# A nanobody against ClpS, one variant at a time

A phenylalanine projects from a helix of ClpS, the ATP-dependent Clp protease adapter protein from Nitrobacter, amid a patch of small and nonpolar side chains bordered by charged ones. The binder facing it is a nanobody, numbered sequentially along its chain. Each effect described here comes from a model of the complex, so structures and outcomes alike are computed rather than measured.

Target sequence: MSDIAVKPRTKAENKIERPRLYKVILHNDDFTPREFVVAVLMAEFNMTDGQAHKVMITADRLGSCVVGVFARDIAETKATRATDAGRSMGFPLLFTTEPEE

Starting nanobody: QVQLQESGGGLVQAGGSLRLSCAGSGRTSDLKFMAWFRQAPGKEREFVSSIVLSSGRTVYRDSVKGRFTIARDNAANAVYLQMNSLKPEDTAVYYCAALGTGGALVYWGQGTQVTVSS

Predicted starting complex, target first:
């Protein structure tokens, strides 16, 4: 960065003040029906049918997949709602959050 | 908001048939997935069958495969559960559930009683 960043706010200061973003992560399990996983991704995360299937296949292959990035409160709310949707229907579906960086 | 109402329950002899209906009202365009669950007295609620509303893809609990058929009627905002070759162990309160974006992620109906006498 240039000497112009002497300023009131450097790029680092802007990064410090920027809200931290959180990943929402789908975890693979062998018991939740694939079609239910697709439906949750479409309903909670606004995915198309094709996007949701790609995420589900990735989680199946790799154990997990990032489904979106949001402000902390939003990420935690979405992960909790999606997880609770599975639990209310008797599935061990799990979504978690973690900082993006 | 979405409201779900089950109907079609009742008393039937073993080997008989019943057709359950689940009608949705309110913001039903947000619904993506509908399912049937059941709960016998003293037992936990268990999954019976489901359908993805956009694709028509279905899932069945193993114990009901070949006997139960889930179908959708998107024009009527409804799903049906055709239950054939009923057994006393199918006796339960049957609940409709749906997944959608209109306020809450999951919606439940009030349930309809199915009683299969031997």
């Amino acid at each position: 960065m240039s000497d112009i960043a002497v300023k009131p706010r450097t790029k680092a200061e802007n990064k410090i003040e920027r809200p931290r973003l959180y990943k929402v992560i789908l975890h693979n399990d062998d018991f939740t029906p694939r079609e239910f996983v697709v439906a949750v991704l479409m309903a909670e995360f606004n995915m198309t049918d094709g996007q949701a299937h790609k995420v589900m296949i990735t989680a199946d292959r790799l154990g997990s997949c990032v489904v979106g990035v949001f402000a902390r409160d939003i990420a935690e709310t979405k992960a909790t709602r999606a997880t609770d949707a599975g639990r209310s229907m008797g599935f061990p579906l799990l979504f978690t959050t973690e900082p993006e960086e | 908001q979405v409201q779900l109402q089950e109907s079609g329950g009742g008393l039937v002899q073993a080997g008989g048939s019943l057709r359950l209906s689940c009608a949705g009202s309110g913001r039903t365009s947000d619904l993506k997935f509908m399912a049937w669950f059941r709960q016998a007295p003293g037992k936990e609620r268990e999954f019976v069958s489901s359908i993805v509303l956009s694709s028509g893809r279905t899932v069945y609990r193993d114990s009901v495969k070949g006997r139960f058929t889930i179908a959708r009627d998107n024009a009527a905002n409804a799903v049906y559960l055709q239950m054939n070759s009923l057994k006393p162990e199918d006796t339960a309160v049957y609940y409709c559930a749906a997944l959608g974006t209109g306020g809450a992620l999951v919606y439940w109906g009030q349930g309809t009683q199915v009683t299969v006498s031997s």

That phenylalanine is the target's F36. Initially, the binder's F33 in CDR1 and L99 in CDR3 both rest on it and on neighboring A39. Binder L105 spans target A43, E44, R81 and A85, while binder R57 in CDR2 forms salt bridges with E35 and D49. Framework residues cover the target's M89 and F91.

All mutations are in the binder. Each variant is built on and compared with the incumbent, the best design so far, which changes only when a variant beats it.

## F33G+S54V+V106M

The binder with F33G+S54V+V106M should bind far less avidly than the incumbent, the starting design. No reliable pose emerges. Glycine removes the ring that covered target F36 and A39, valine replaces a CDR2 serine grazing M42, and methionine lengthens the CDR3 side chain on A85. Lost packing is a plausible cause, though the three effects cannot be separated.

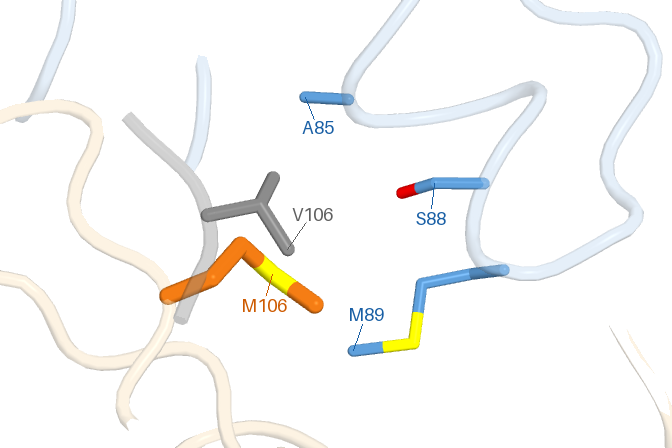
V106M beside target A85, S88 and M89, with the old side chain gray, the new one orange and target residues blue. Throughout, dashed lines are the polar contacts of just the one model drawn; the text goes by what most predictions agree on, which may be fewer bonds.

## L99F

The L99F variant is predicted to bind far worse. Leucine lay against target F36, A39 and V40, and with phenylalanine the complex has no dependable arrangement. Both side chains are hydrophobic, so shape is the likely problem: a broad, rigid ring may not fit where leucine does.

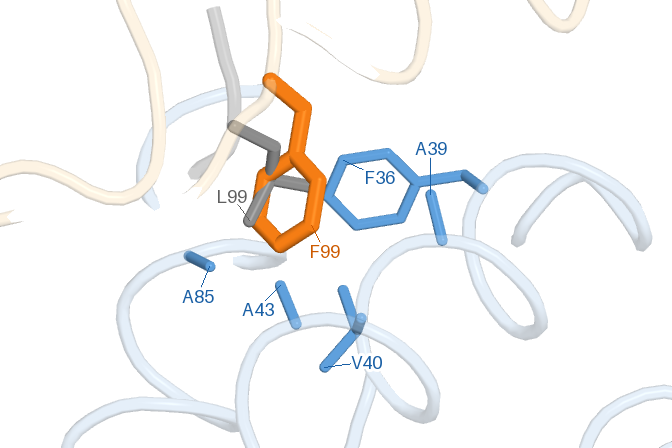
L99F with target F36, A39, V40, A43 and A85.

## A98L

With A98L, the binder is expected to hold the target less firmly. This CDR3 alanine only brushed target M89, and leucine finds no stable partner. Binder V52 picks up M42 but leaves E35, F47 leaves F91, and R57 loses its salt bridge to E35. The extra bulk seems to disturb the binder's fit indirectly.

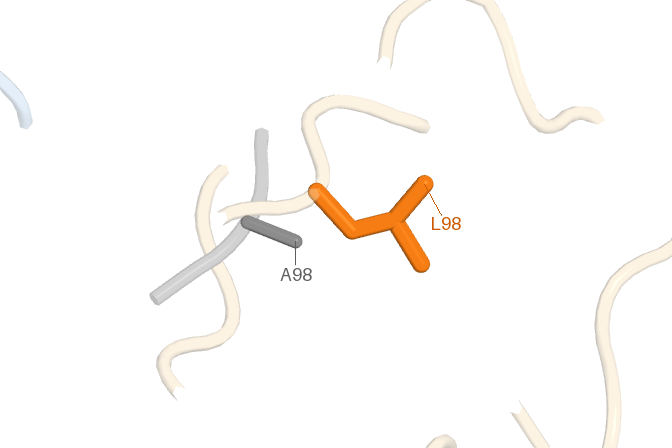
A98L, with no target residue near enough to be drawn.

## V52I+L99P+V106T

The binder with V52I+L99P+V106T should bind much less avidly than the incumbent. Its placement is uncertain. Isoleucine enlarges the CDR2 residue on target E35, and threonine puts a hydroxyl by nonpolar A85. Proline replaces the leucine on F36, A39 and V40 and constrains the backbone, making it a suspect given the sensitivity of position 99.

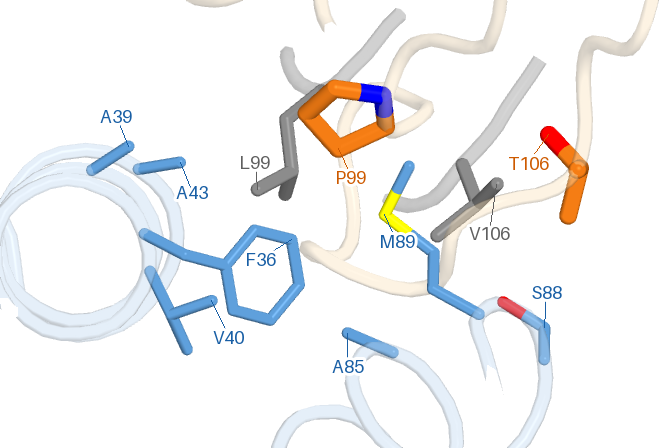
L99P and V106T with target F36, A39, V40, A85 and M89.

## F33N+L105N+V106T

The F33N+L105N+V106T variant is predicted to bind much worse, and it finds no convincing pose. Three nonpolar side chains that covered target F36, A39, A43 and A85 become polar together. Burying polar groups without hydrogen-bond partners is costly, which probably contributes here.

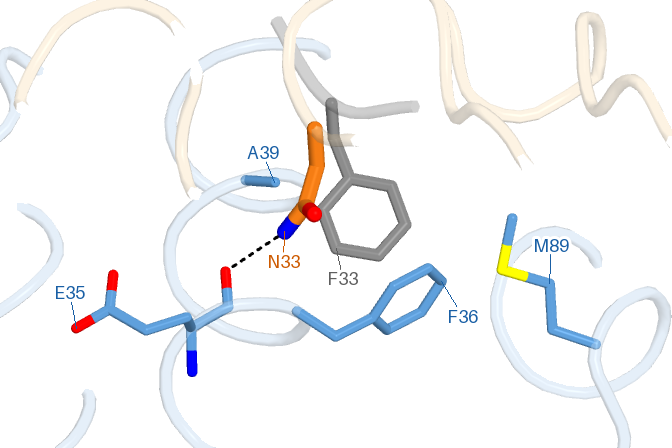
F33N with target E35, F36, A39 and M89.

## L105I

With L105I, the binder is expected to grip the target less firmly. Leucine reached target A43, E44, R81 and A85, whereas isoleucine keeps no lasting contact. Binder A104 gains a backbone hydrogen bond to E44, but K32 and T101 leave A43, and R57 loses its hydrogen bond to H53. The two residues are isomers, so branching next to the backbone appears to be what spoils the fit.

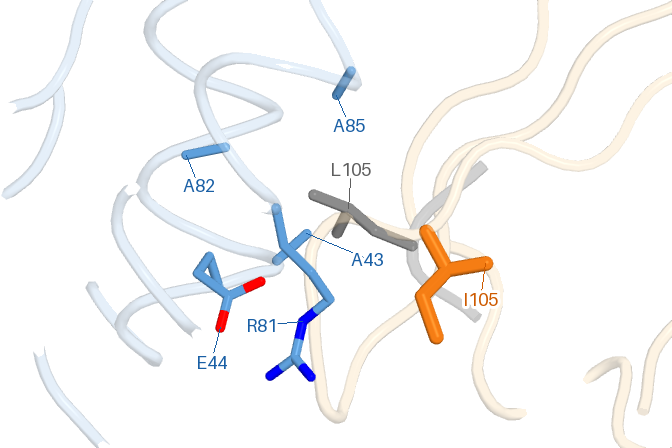
L105I with target A43, E44, R81, A82 and A85.

## F33Y+V52F+L105P

The binder with F33Y+V52F+L105P should bind far less avidly than the incumbent. The model cannot place it with confidence. Tyrosine adds a hydroxyl to the ring on target F36 and A39, phenylalanine adds bulk by E35, and proline removes the leucine reaching from A43 to A85. That last loss could be enough, but it is not tested alone.

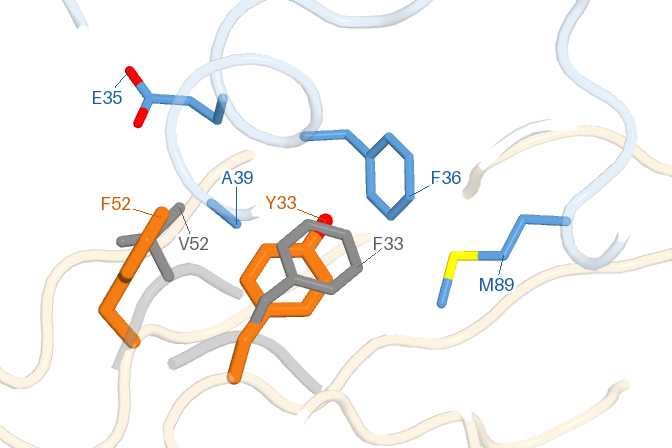
F33Y and V52F with target E35, F36, A39 and M89.

## R57S+A97P+G100P

The R57S+A97P+G100P variant is predicted to bind far worse, again without a trustworthy pose. Serine cannot reproduce arginine's salt bridges to target E35 and D49, and is probably too short to reach H53. The prolines replace small CDR3 residues that skimmed M89 and A43, and may distort the loop. Either kind of change could be responsible.

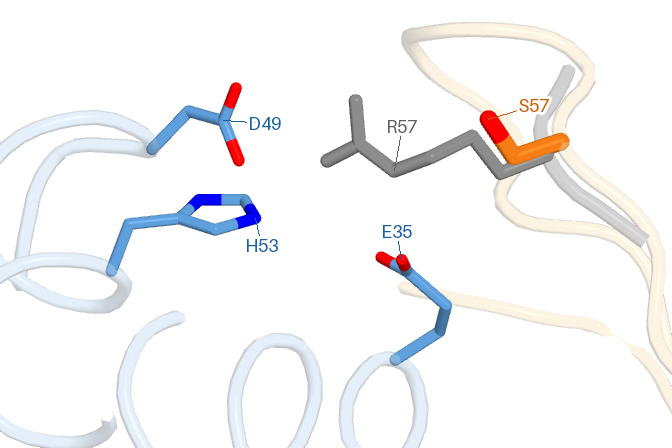
R57S near target E35, D49 and H53, with the variant laid onto the earlier design's pose.

## D30I+K32L+V52F

With D30I+K32L+V52F, the binder is expected to hold the target about as firmly, and the incumbent stays. In CDR1, position 30 remains without a steady partner, while L32 adds target M42 to lysine's contact with A43. F52 spreads from E35 onto V38, A39 and M42. Among other shifts, binder L99 trades F36 for A43, and T101 and L105 leave A43. There is room for a larger residue at 52, but gains and losses seem to cancel.

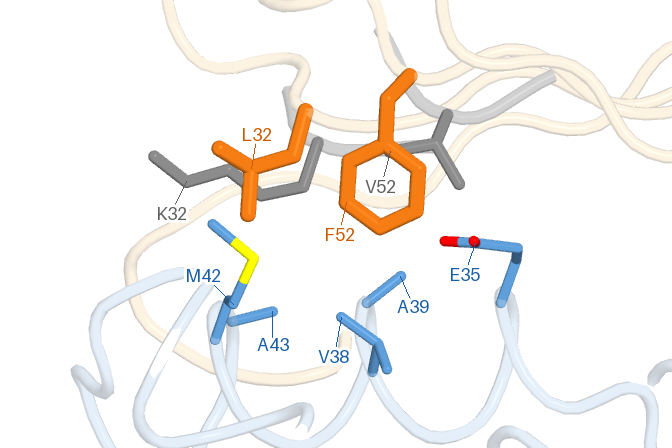
V52F and K32L with target E35, V38, A39, M42 and A43.

## A97G+L99F+G103D

The binder with A97G+L99F+G103D should bind less avidly than the incumbent. No pose is well defined. Glycine trims a residue near target M89, and aspartate adds a negative charge near R81. Whatever they contribute, they do not rescue L99F, which is already unfavorable alone in the spot facing F36, A39 and V40.

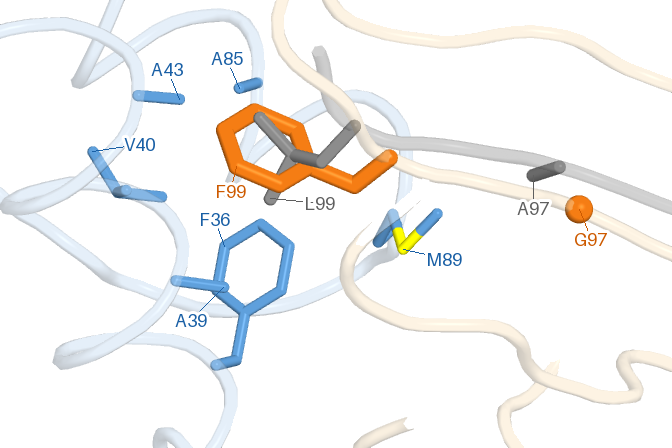
L99F and A97G with target F36, A39, V40 and M89.

## F33P+R57N+L105F

The F33P+R57N+L105F variant is predicted to bind much worse, with its position on the target unresolved. Proline removes the ring on target F36 and A39, asparagine removes the charge paired with E35 and D49, and phenylalanine enlarges the residue by R81 and A85. With three contact regions altered, none can be singled out.

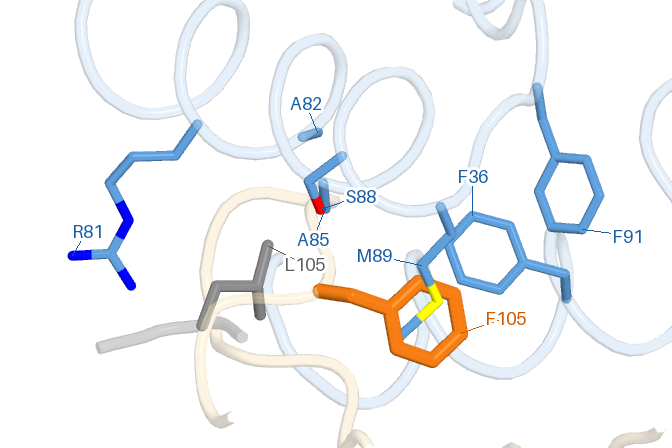
L105F near target F36, R81, A85, M89 and F91, with the variant laid onto the earlier design's pose.

## F33L+T58Q+V59A

With F33L+T58Q+V59A, the binder is expected to hold the target far more firmly, and this variant becomes the incumbent. L33 keeps the packing on target F36 and A39. In CDR2, Q58 grazes E35 where threonine had no steady contact, and the smaller A59 still rests on E35.

Elsewhere, binder F47 gains P33, S55 hydrogen-bonds to D49 and V106 gains M89, while R57 loses its salt bridge to E35 and L105 leaves A43. Slimmer side chains at 33 and 59 may let the surfaces settle together, but the credit belongs to the set.

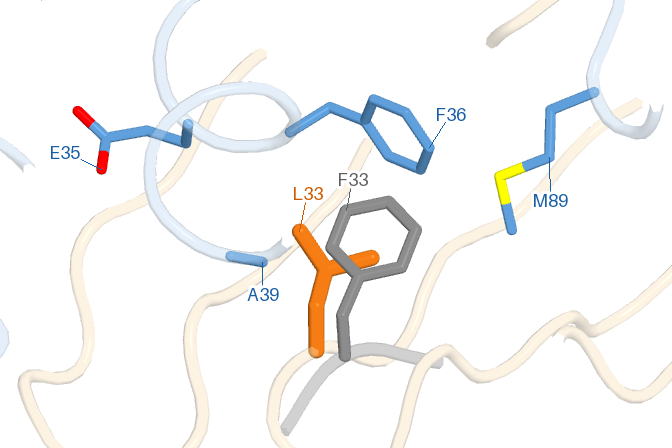
F33L with target E35, F36, A39 and M89.

## V52I+R57K+Q58R

The binder with V52I+R57K+Q58R should bind far less avidly than the new incumbent. I52 adds target V38 to its contact with E35. K57 keeps arginine's salt bridge to D49 and packing on H53 but leaves E35, and R58 merely brushes E35, as glutamine did. These modest changes do not explain so large a drop.

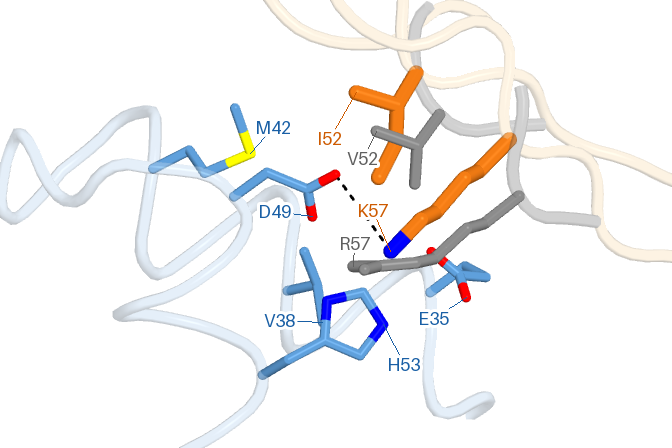
R57K and V52I with target E35, V38, M42, D49 and H53.

## V52L

The V52L variant is predicted to bind better and takes over as incumbent. Valine sat against the charged target residue E35, whereas leucine reaches nonpolar V38 and A39. Binder K32 and S54 gain M42, and S54 also packs against D49, though R57 leaves H53. Leucine's extra reach probably brings its methyl groups onto a better-matched surface.

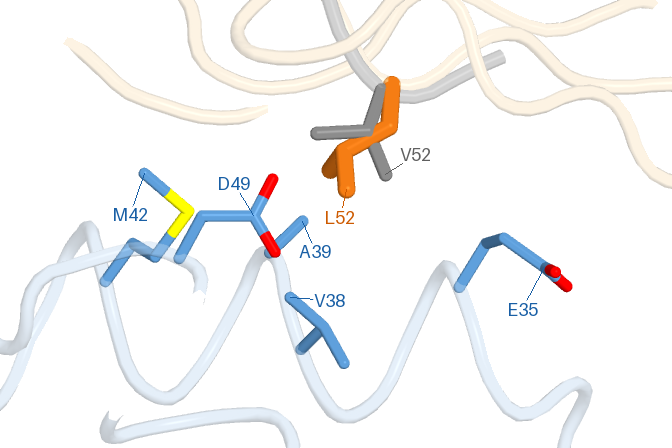
V52L with target E35, V38, A39, M42 and D49.

## L33V

With L33V, the binder is expected to hold the target much less firmly. Valine still touches target F36 and A39. Binder T101 gains A43 and L105 gains A85, while S54 leaves M42 and A104 loses its backbone hydrogen bond to E44. The contacts alone do not account for the size of the loss; the shorter valine may fill the same space less snugly.

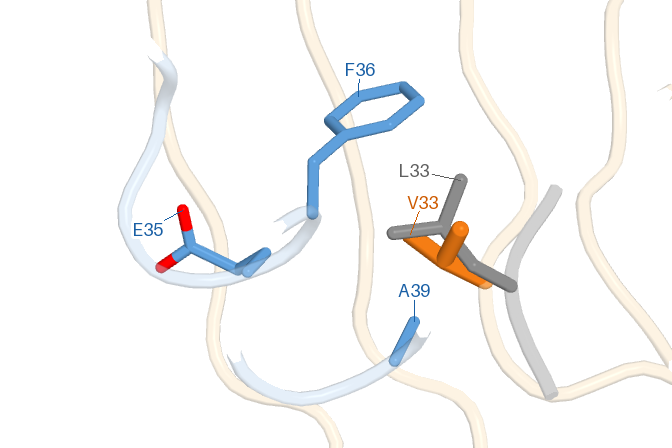
L33V with target E35, F36 and A39.

## L33V+L52T+S55L

The binder with L33V+L52T+S55L should bind much less avidly than the incumbent. The pose shifts, and V33 swaps target F36 for M42. T52 abandons V38 and A39 to touch M42 and hydrogen-bond to D49, while L55 lays a nonpolar side chain on D49, which serine only grazed. Binder F47 also leaves F91. The new contacts apparently cannot offset the lost packing, and L33V is already costly alone.

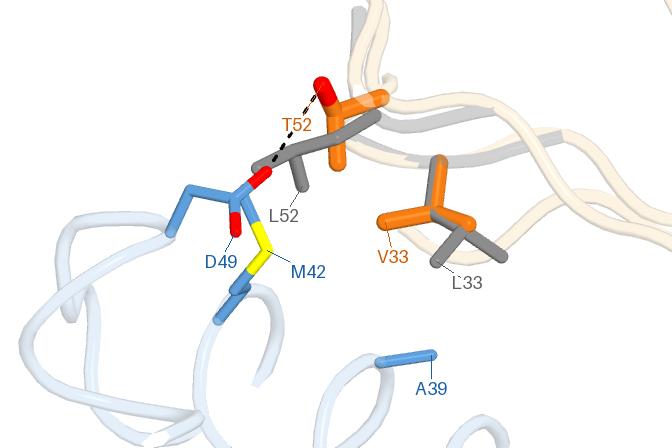
L52T and L33V near target A39, M42 and D49, with the earlier binder laid onto the variant's pose.

## L52D+S54A+V106A

The L52D+S54A+V106A variant is predicted to bind far worse, and no credible pose remains. Aspartate puts a charge where leucine covered target V38 and A39, close to acidic E35 and D49. A54 lacks the hydroxyl that bonded to D49, and A106 offers less surface to A85 and M89. Each could plausibly hurt.

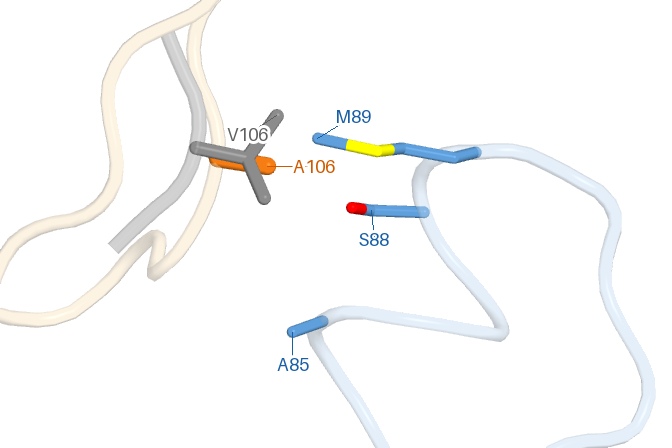
V106A with target A85, S88 and M89.

## S54A+S55Y+A104V

With S54A+S55Y+A104V, the binder is expected to grip the target far less firmly. A54 gives up serine's packing on target M42 and D49 and its hydrogen bond to D49, against which Y55 now rests. In CDR3, V104 packs on A43 and E44 in place of a backbone hydrogen bond to E44. Binder R57 regains its E35 salt bridge, but K32 leaves A39 and M42, and L52 leaves V38. Replacing hydrogen bonds with bulk seems a poor exchange here.

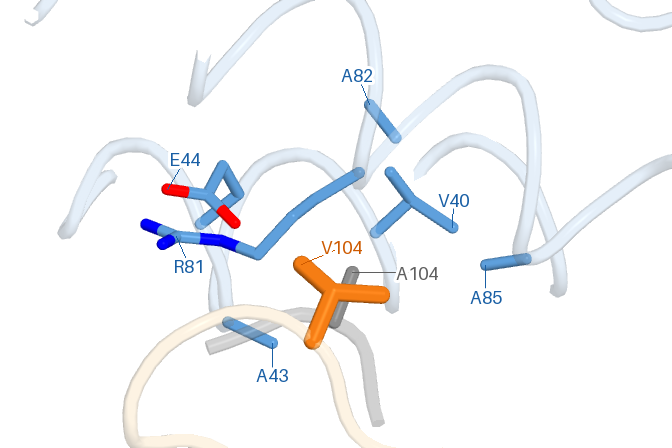
A104V with target V40, A43, E44, R81 and A85.

## S50N+T101S+A104P

The binder with S50N+T101S+A104P should bind more avidly than the incumbent, and it replaces it. In CDR2, N50 lightly touches target P33 and F36 as well as E35. S101 packs on A43, where threonine had no steady contact. P104 gives up the backbone hydrogen bond to E44, but binder G103 forms one to R81 and L105 gains A43 and E44, while S54 leaves M42. Proline may set CDR3 in a favorable shape, though no variant isolates it.

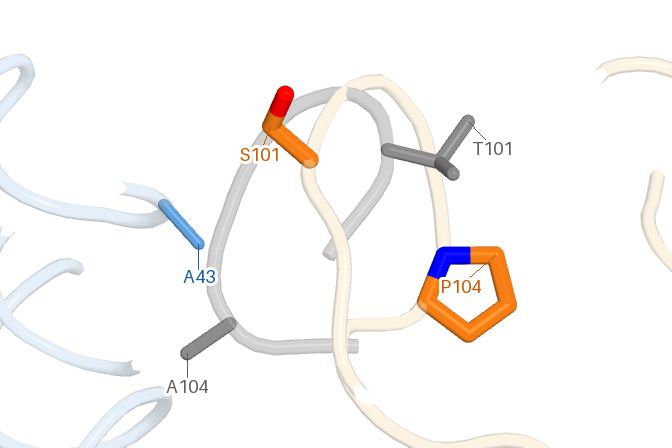
A104P and T101S near target A43, with the earlier binder laid onto the variant's pose.

## The resulting design

The best design overall carries F33L+S50N+V52L+T58Q+V59A+T101S+A104P. It is predicted to bind far better than the starting nanobody, with a confidently modelled interface.

Final sequence: QVQLQESGGGLVQAGGSLRLSCAGSGRTSDLKLMAWFRQAPGKEREFVSNILLSSGRQAYRDSVKGRFTIARDNAANAVYLQMNSLKPEDTAVYYCAALGSGGPLVYWGQGTQVTVSS

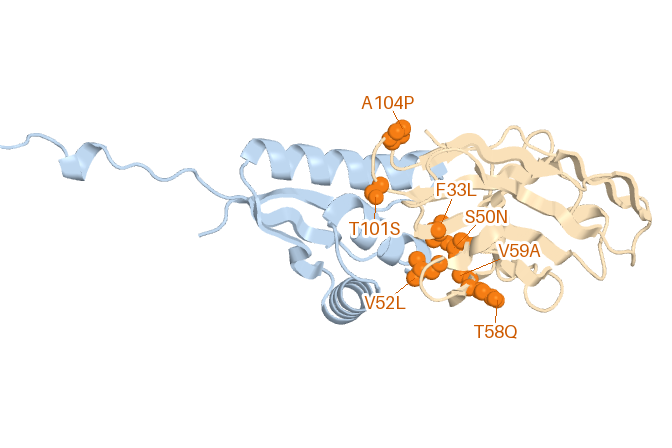
The whole final complex, with the target pale blue, the binder pale orange and side chains that differ from the start shown as orange spheres.

## What ClpS wants from a binder

The predictions favor closely fitted aliphatic side chains over the target's helical patch. Binder L33 and L99 share F36 and A39, L52 covers E35, V38 and A39, and L105 spans A43, E44, R81 and A85. Single mutations favor leucine at all four positions: over valine at 33 and 52, phenylalanine at 99 and isoleucine at 105.

Around this core, the favored design keeps binder K32 along A39, M42 and A43, a small S101 on A43, and V106 on A85 and M89. The framework aromatics F37, F47 and W108 together cover target P33, M89 and F91. At the rim, the hydroxyl of binder S54 bonds to D49 and the backbone of G103 to R81. Binder R57 is retained but is not among the main final contacts, and its salt bridge to E35 appears dispensable.

The models argue against a ring at 99, added bulk at 98, and branching next to the backbone at 33, 52 or 105. More tentatively, since the evidence comes from combined mutations, they disfavor polar residues or proline at the four leucine positions and loss of the hydroxyl at 54.